Designing a minibinder for a bacterial cyclic nucleotide-binding domain-containing protein

The target, a bacterial cyclic nucleotide-binding domain-containing protein: MQTVARYLPDHPFLAGLDPAATELLAGCAVAVHRRADEFLFREGAPASHFYLLRHGRVAIESRTPGGAIVLDTVEDGEVTGWSWVVPPYRWTFDGRAITDVTAVALDAACLRAHCQDDPRLGHDLMTRFVRLMNQRLQSARVRLIDMYGGGRHG

The starting binder: SIAELYRKLLEIFIYAYELYIKVSYILANGDKPGVEEAIEQLLELDEEASELMEEVEEEEEEEEEQ

The two are predicted to dock like this:
Amino acid sequence: MQTVARYLPDHPFLAGLDPAATELLAGCAVAVHRRADEFLFREGAPASHFYLLRHGRVAIESRTPGGAIVLDTVEDGEVTGWSWVVPPYRWTFDGRAITDVTAVALDAACLRAHCQDDPRLGHDLMTRFVRLMNQRLQSARVRLIDMYGGGRHG
Amino acid sequence: SIAELYRKLLEIFIYAYELYIKVSYILANGDKPGVEEAIEQLLELDEEASELMEEVEEEEEEEEEQ
Repeated sequence: MQTVARYLPDHPFLAGLDPAATELLAGCAVAVHRRADEFLFREGAPASHFYLLRHGRVAIESRTPGGAIVLDTVEDGEVTGWSWVVPPYRWTFDGRAITDVTAVALDAACLRAHCQDDPRLGHDLMTRFVRLMNQRLQSARVRLIDMYGGGRHG
Repeated sequence: SIAELYRKLLEIFIYAYELYIKVSYILANGDKPGVEEAIEQLLELDEEASELMEEVEEEEEEEEEQ
């Protein structure tokens, strides 16, 4: 069994984080493995973890009467599970492994407690989250503009 | 406080992201009637986010000067 602490610092989301802070986060972390078609999280369930993907791909899906639809994907070295940050703290979508996935799951309650005890850590992580979600938002915006513009310029 | 501003900004980014990926699916599947209204909502969210980013920058400059 490998310790999460050994490879947690190498994840891009945590690049540059102080080693002492990384050790604290490792205390909130567990290694996770999912086979293809298994779920990391299910829509509507309590959002209890934040996932740092080490390897594999995850589909962000919405369930419809006609079946599940894939809205976006999360790739190697990216993160998912952002719903724990905002009310009502429940998963908005399903997160389904497209391939075999290895990830680190950070317990949300543990993470929240450390951020309350160490406001500098809390600020650093919040800043990283803002950058992450801004990047995902801009990518989604570009895709929408391309679809809309392509239909109009076509 | 700076922490509250960052929290508000993150909430807006998450909500907007989730709306963008839903709207993109709808558009790709040919359903146009609701898309323009959704795009207007997204533009309003983008403007609100820009205003909050400005507030964050101002708040951070003030804290660094202390």

All structures and binding effects described here were predicted by computation, not measured in a laboratory.

The first design put leucine in place of Ile21, lysine in place of Tyr25 and asparagine in place of Leu27, all in the binder's first helix. These substitutions were predicted to make it more potent, and it became the incumbent. Leu21 kept its predecessor's contacts, while Asn27 only grazed the target. Lys25 left the target's Ile69 and Leu71 to hydrogen-bond with Ser62 and the Arg63 backbone, suggesting that this strand suited a long hydrogen-bond donor.

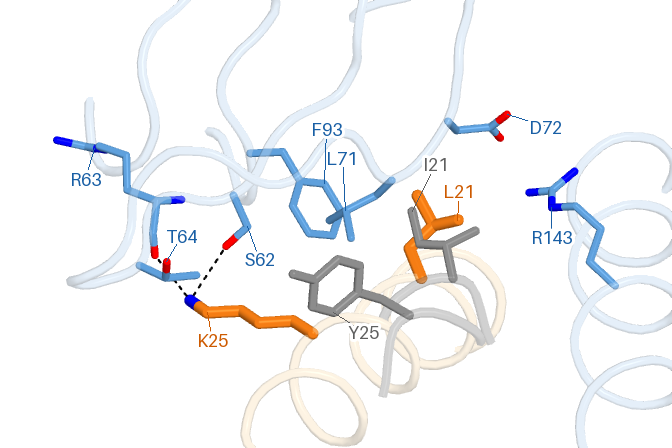
Leu21 and Lys25 near target Ser62, Arg63, Leu71 and Phe93, with old side chains gray, new ones orange and target residues blue. Throughout, dashed lines are the polar contacts of just the one model drawn; the text goes by what most predictions agree on, which may be fewer bonds.

Introducing leucine in place of Glu11, methionine in place of Ile14, phenylalanine in place of Tyr17 and valine in place of Ile39 greatly decreased predicted affinity. Tyr17 had hydrogen-bonded to the target's Asp72 and Arg136, which phenylalanine, lacking the hydroxyl, could not do. Met14 also lost touch with target Val85, so the hydroxyl was only one suspect.

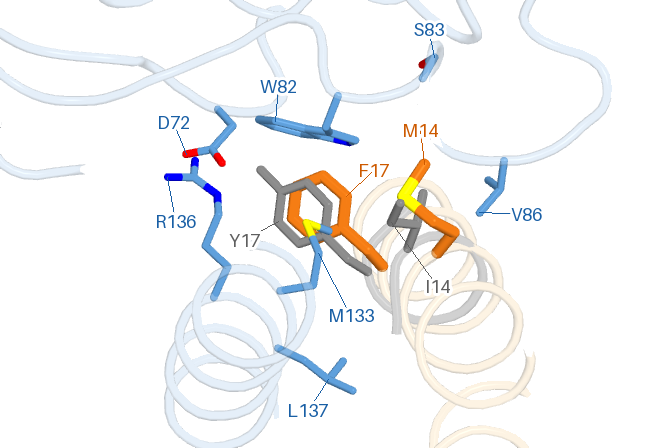
Phe17 and Met14 near target Asp72, Trp82, Met133 and Arg136.

Histidine in place of both Tyr6 and Phe13, isoleucine in place of Tyr17 and glutamine in place of Glu18 appeared to compromise modeled binding severely. The binder could not be placed reliably, leaving no new contacts to interpret. The original residues had covered the target's helical surface from His123 to Ala140 and hydrogen-bonded to its Trp82, Ser83 and Thr92.

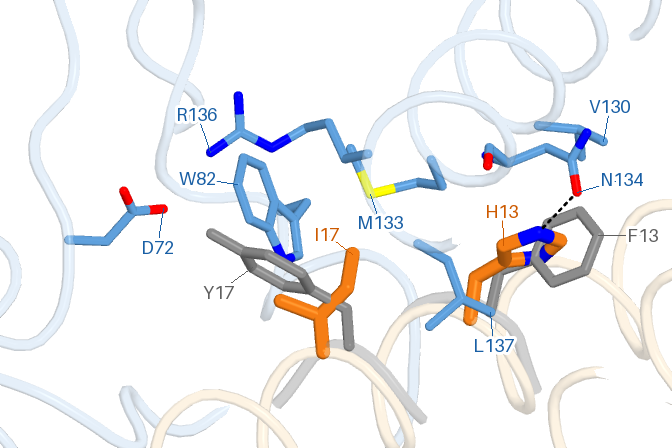
His13 and Ile17 with target Asp72, Val130, Met133 and Arg136.

With tyrosine in place of Arg7, methionine in place of Leu10 and phenylalanine in place of Leu21, the binder was expected to underperform the incumbent badly. Tyr7 hardly reached the target, Met10 lost target Met126, and Phe21 traded target Asp72 for Ile60. The binder's Glu18 also lost its bond to target Ser83, perhaps because the new shapes unsettled the helix's fit.

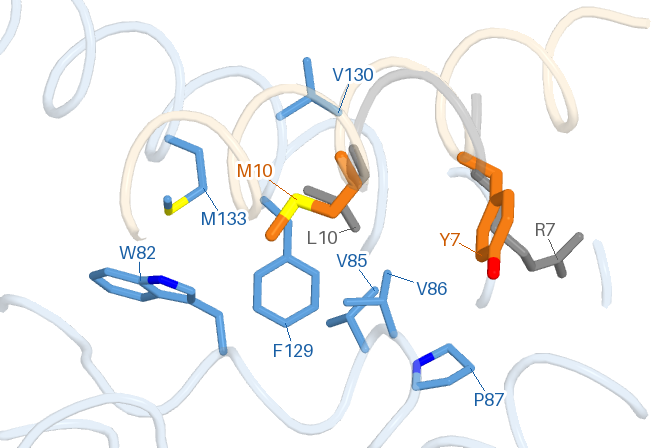
Met10 and Tyr7 near target Val85, Val86, Phe129 and Val130.

The modeled complex suggested that glutamine in place of Glu18, phenylalanine in place of Tyr20, threonine in place of Val23 and tyrosine in place of Lys25 loosened binding greatly. Positions 20 and 23 kept their partners. Gln18, however, lost the hydrogen bond to target Trp82, and Tyr25 gave up those to target Ser62 and Arg63, making the polar contacts the likelier explanation.

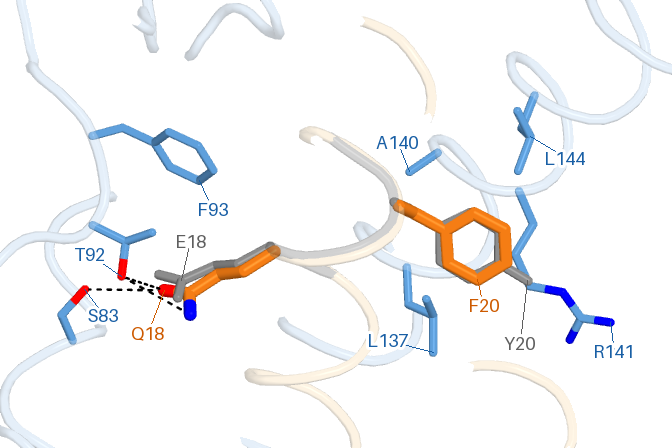
Gln18 and Phe20 near target Ser83, Thr92, Leu137 and Arg141.

With valine in place of Ala3, phenylalanine in place of Arg7, threonine in place of Tyr20 and valine in place of Leu52, the predicted interaction was reinforced, and this design became the incumbent. Val3 newly reached the target's Pro119, Gly122 and His123. Phe7 lay against target Val85, Arg112 and Met126, where arginine had scarcely made contact. This added nonpolar coverage plausibly helped. Thr20 covered less than tyrosine had, and Val52, in the second helix, stayed clear of the target.

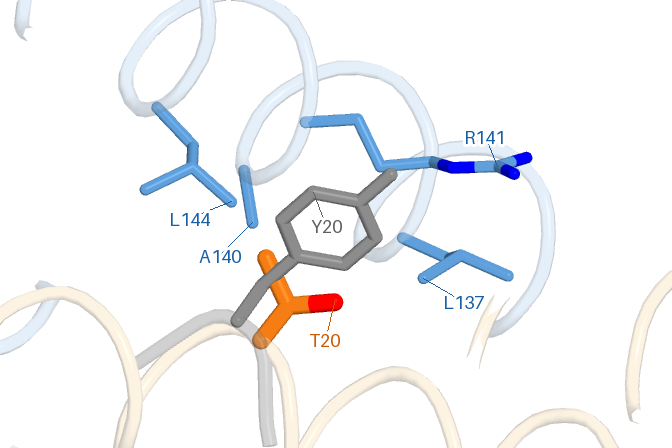
Thr20 near target Leu137, Ala140, Arg141 and Leu144.

Leucine in place of Phe13, methionine in place of Ser24 and arginine in place of Lys32 were predicted to render the binder less potent. The contacts did not explain this. Leu13 kept the target's Val130 and Asn134 and added Met133, Met24 reached more of the same target helix, and position 32 remained outside the interface.

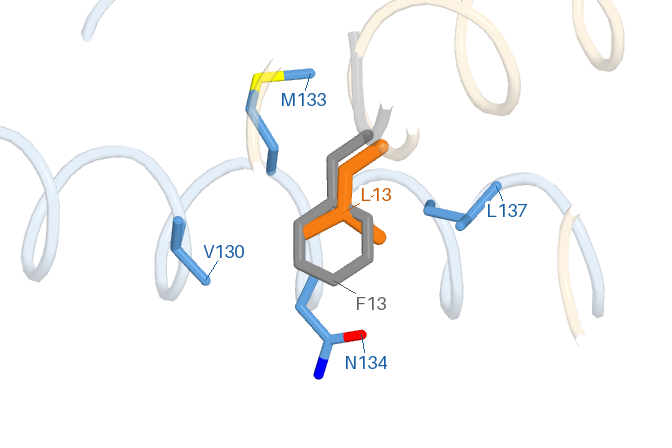
Leu13 near target Val130, Met133, Asn134 and Leu137.

Introducing lysine in place of Tyr6, tryptophan in place of Phe7 and histidine in place of Thr20 left predicted affinity about unchanged, so the incumbent stayed. Lys6 exchanged contact with the target's Met126 and Val130 for hydrogen bonds to His123 and Thr127. Trp7 added target Trp84, and His20 added Leu137 and Arg141. Gains and losses may have cancelled.

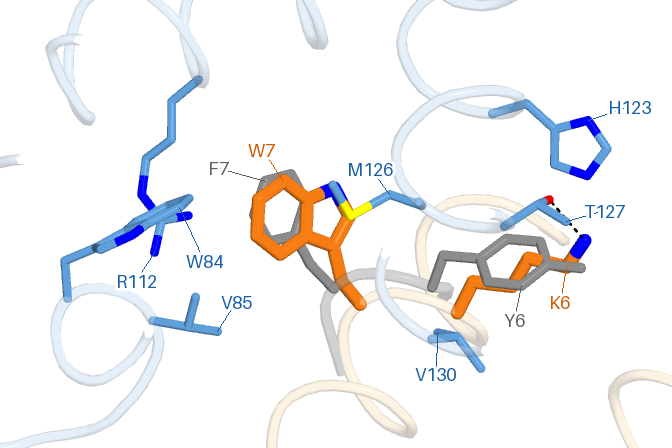
Lys6 and Trp7 near target Trp84, Val85, His123 and Thr127.

Asparagine in place of Phe7, glutamate in place of Phe13 and phenylalanine in place of Tyr17 appeared to weaken computed binding sharply. Asn7 retained only target Met126, and Glu13 lost target Val130 while bringing a charge to a largely nonpolar surface. Phe17 again forfeited the bonds to target Asp72 and Arg136. Any of these could have contributed.

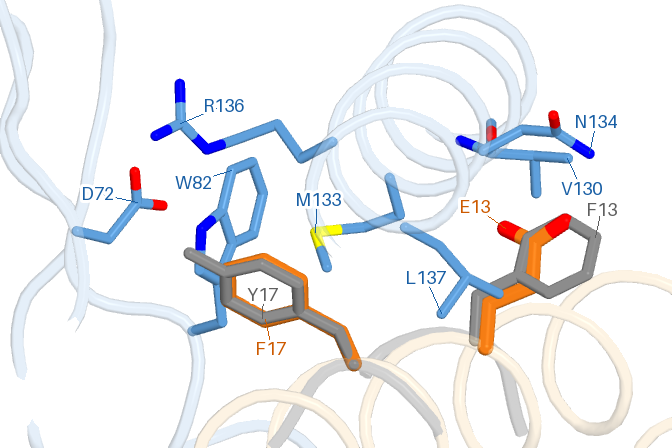
Phe17 and Glu13 near target Asp72, Val130, Asn134 and Arg136.

Given alanine in place of Phe7, lysine in place of Ile14, serine in place of Glu18 and asparagine in place of Asp46, the binder was expected to fall far behind the incumbent. No dependable binding arrangement emerged. Ile14 had nestled among the target's Trp82, Val85, Val86, Phe129 and Met133, probably a costly place to bury a charge. Neutral asparagine also could not replace Asp46's salt bridge from the second helix to target Arg141.

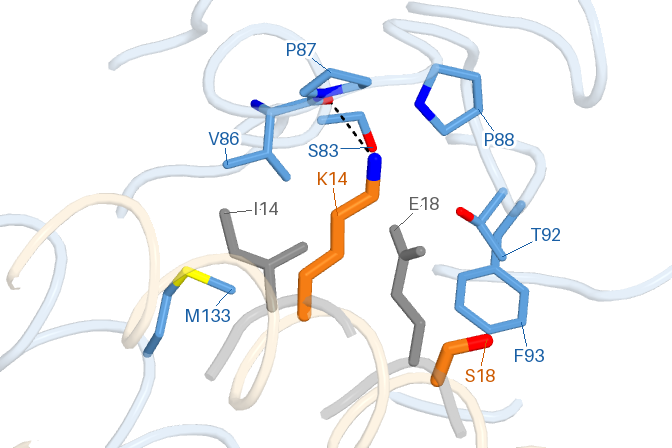
Lys14 and Ser18 with target Ser83, Val86, Thr92 and Met133.

Modeling suggested that glutamine in place of Glu11, serine in place of Ala16, methionine in place of Ser24 and methionine in place of Ile39 tightened binding, and this design became the incumbent. Gln11's amide donated a hydrogen bond to the target's Val85 backbone. Met24 stretched across target Ala140, Arg143, Leu144 and Met147, where serine had only brushed Met147. Ser16 kept target Leu137, while Met39 lost Tyr148. Met24 had also appeared in a design predicted to be weaker, so it could not be credited alone.

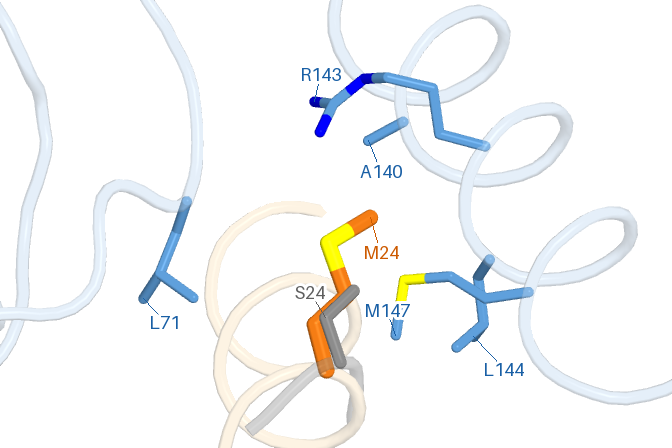
Met24 near target Ala140, Arg143, Leu144 and Met147.

With glutamine in place of Tyr6, isoleucine in place of Phe13, alanine in place of Leu21 and glutamate in place of Asp46, the predicted interaction was essentially undisturbed, and the incumbent stayed. Gln6 hydrogen-bonded to the target's Thr127 and His123 backbone. This may have offset Ile13 losing target Val130, Ala21 losing Asp72 and Glu46 failing to bridge to Arg141.

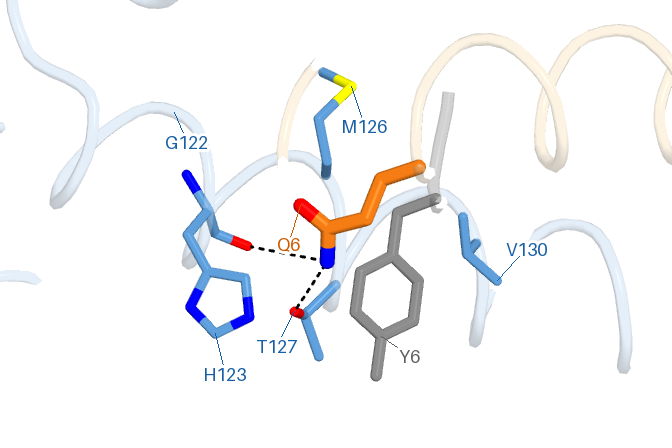
Gln6 near target His123, Met126, Thr127 and Val130.

Isoleucine in place of Leu9, asparagine in place of Phe13, aspartate in place of Tyr17 and histidine in place of Glu36 were predicted to make the binder far less potent. Asn13 hydrogen-bonded to target Asn134, and Asp17 formed a salt bridge with target Arg136. Yet Asp17 lost the target's Asp72, Trp82, Leu137 and Ala140, suggesting that new polar bonds could not repay the missing ring. Ile9 kept target Val130, and His36 leaned on Tyr148.

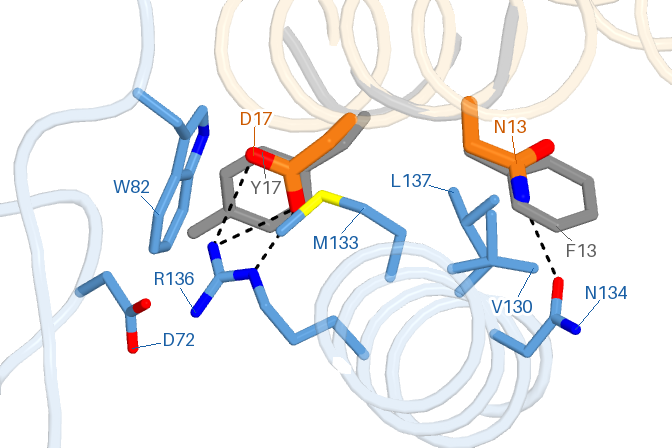
Asp17 and Asn13 near target Asp72, Met133, Asn134 and Arg136.

Introducing alanine in place of Val3, phenylalanine in place of Leu9, alanine in place of Glu18 and methionine in place of Lys25 decreased predicted affinity. Ala3 lost target His123, and Phe9 only skimmed Val130. Neither Ala18 nor Met25 had a polar side chain to maintain the hydrogen bonds to the target's loops and strand, a likely cost.

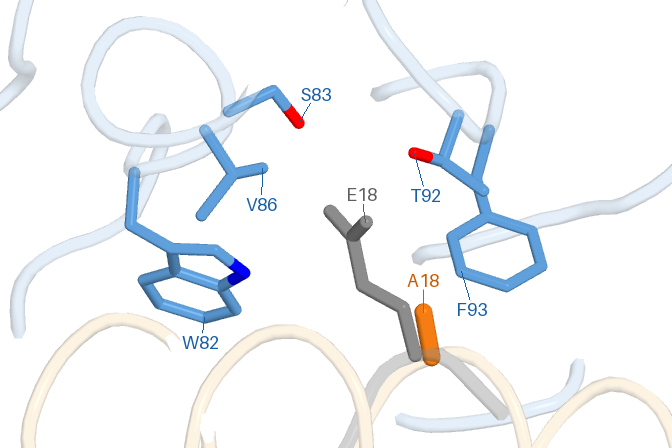
Ala18 near target Trp82, Ser83, Thr92 and Phe93.

Isoleucine in place of both Phe13 and Val23, glutamine in place of Met39 and glutamate in place of Asp46 appeared neutral in the model, leaving the incumbent in place. Ile13 still met the target's Met133, Asn134 and Leu137, and Ile23 still met Leu144. Gln39 gained a hydrogen bond to target Tyr148, and Glu46 preserved the salt bridge to Arg141, though the binder's Thr20 lost its bond to that arginine.

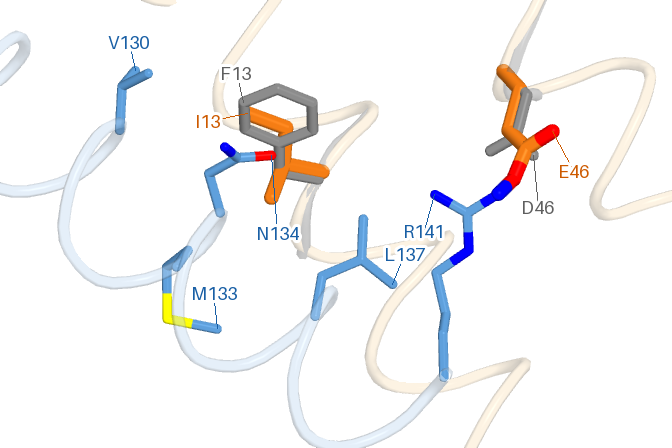
Ile13 and Glu46 near target Met133, Leu137 and Arg141.

Carrying serine in place of Glu18, tyrosine in place of Thr20, phenylalanine in place of Lys25 and leucine in place of Ala28, the binder was expected to trail the incumbent by a wide margin. Phe25 and Leu28 lay against target Ile69, and Tyr20 reached Leu137. However, positions 18, 20 and 25 all lost their hydrogen bonds, which the added bulk apparently could not replace.

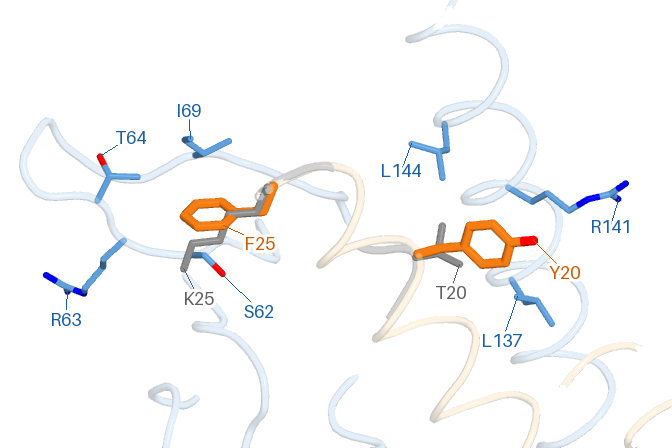
Phe25 and Tyr20 near target Ser62, Ile69, Leu137 and Arg141.

The best design overall was the eleventh, predicted to bind far better than the start. It carried forward Leu21, Lys25 and Asn27, then Val3, Phe7, Thr20 and Val52, and finally Gln11, Ser16, Met24 and Met39.

Its sequence: SIVELYFKLLQIFIYSYELTLKVMKINANGDKPGVEEAMEQLLELDEEASEVMEEVEEEEEEEEEQ

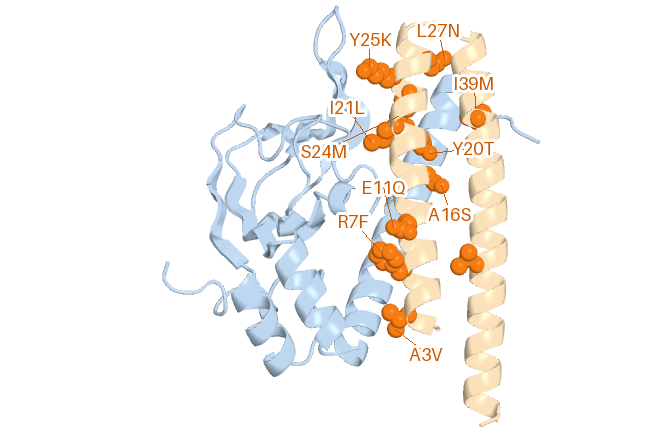
The whole final complex, with the target pale blue, the binder pale orange and side chains that differ from the start as orange spheres.

Because substitutions always came in groups, each position's preference remained an inference. The predictions favored a first helix with a nonpolar core, Leu10, Phe13 and Ile14, against the target's Val85, Val130 and Met133, extended by Phe7 at one end and Leu21 and Met24 at the other. They also favored polar anchors on the binder: Tyr17 for target Asp72 and Arg136, Glu18 for Trp82, Ser83 and Thr92, and Lys25 for Ser62 and Arg63. Every design that replaced one of these anchors was predicted to bind worse.

There seemed to be room for lysine or glutamine at binder position 6, tryptophan at 7, isoleucine at 13, alanine at 21 and glutamate at 46. The predictions argued against polar or charged residues at 13 and 14, small residues at 7, and trading the anchors' hydrogen bonds for nonpolar contact.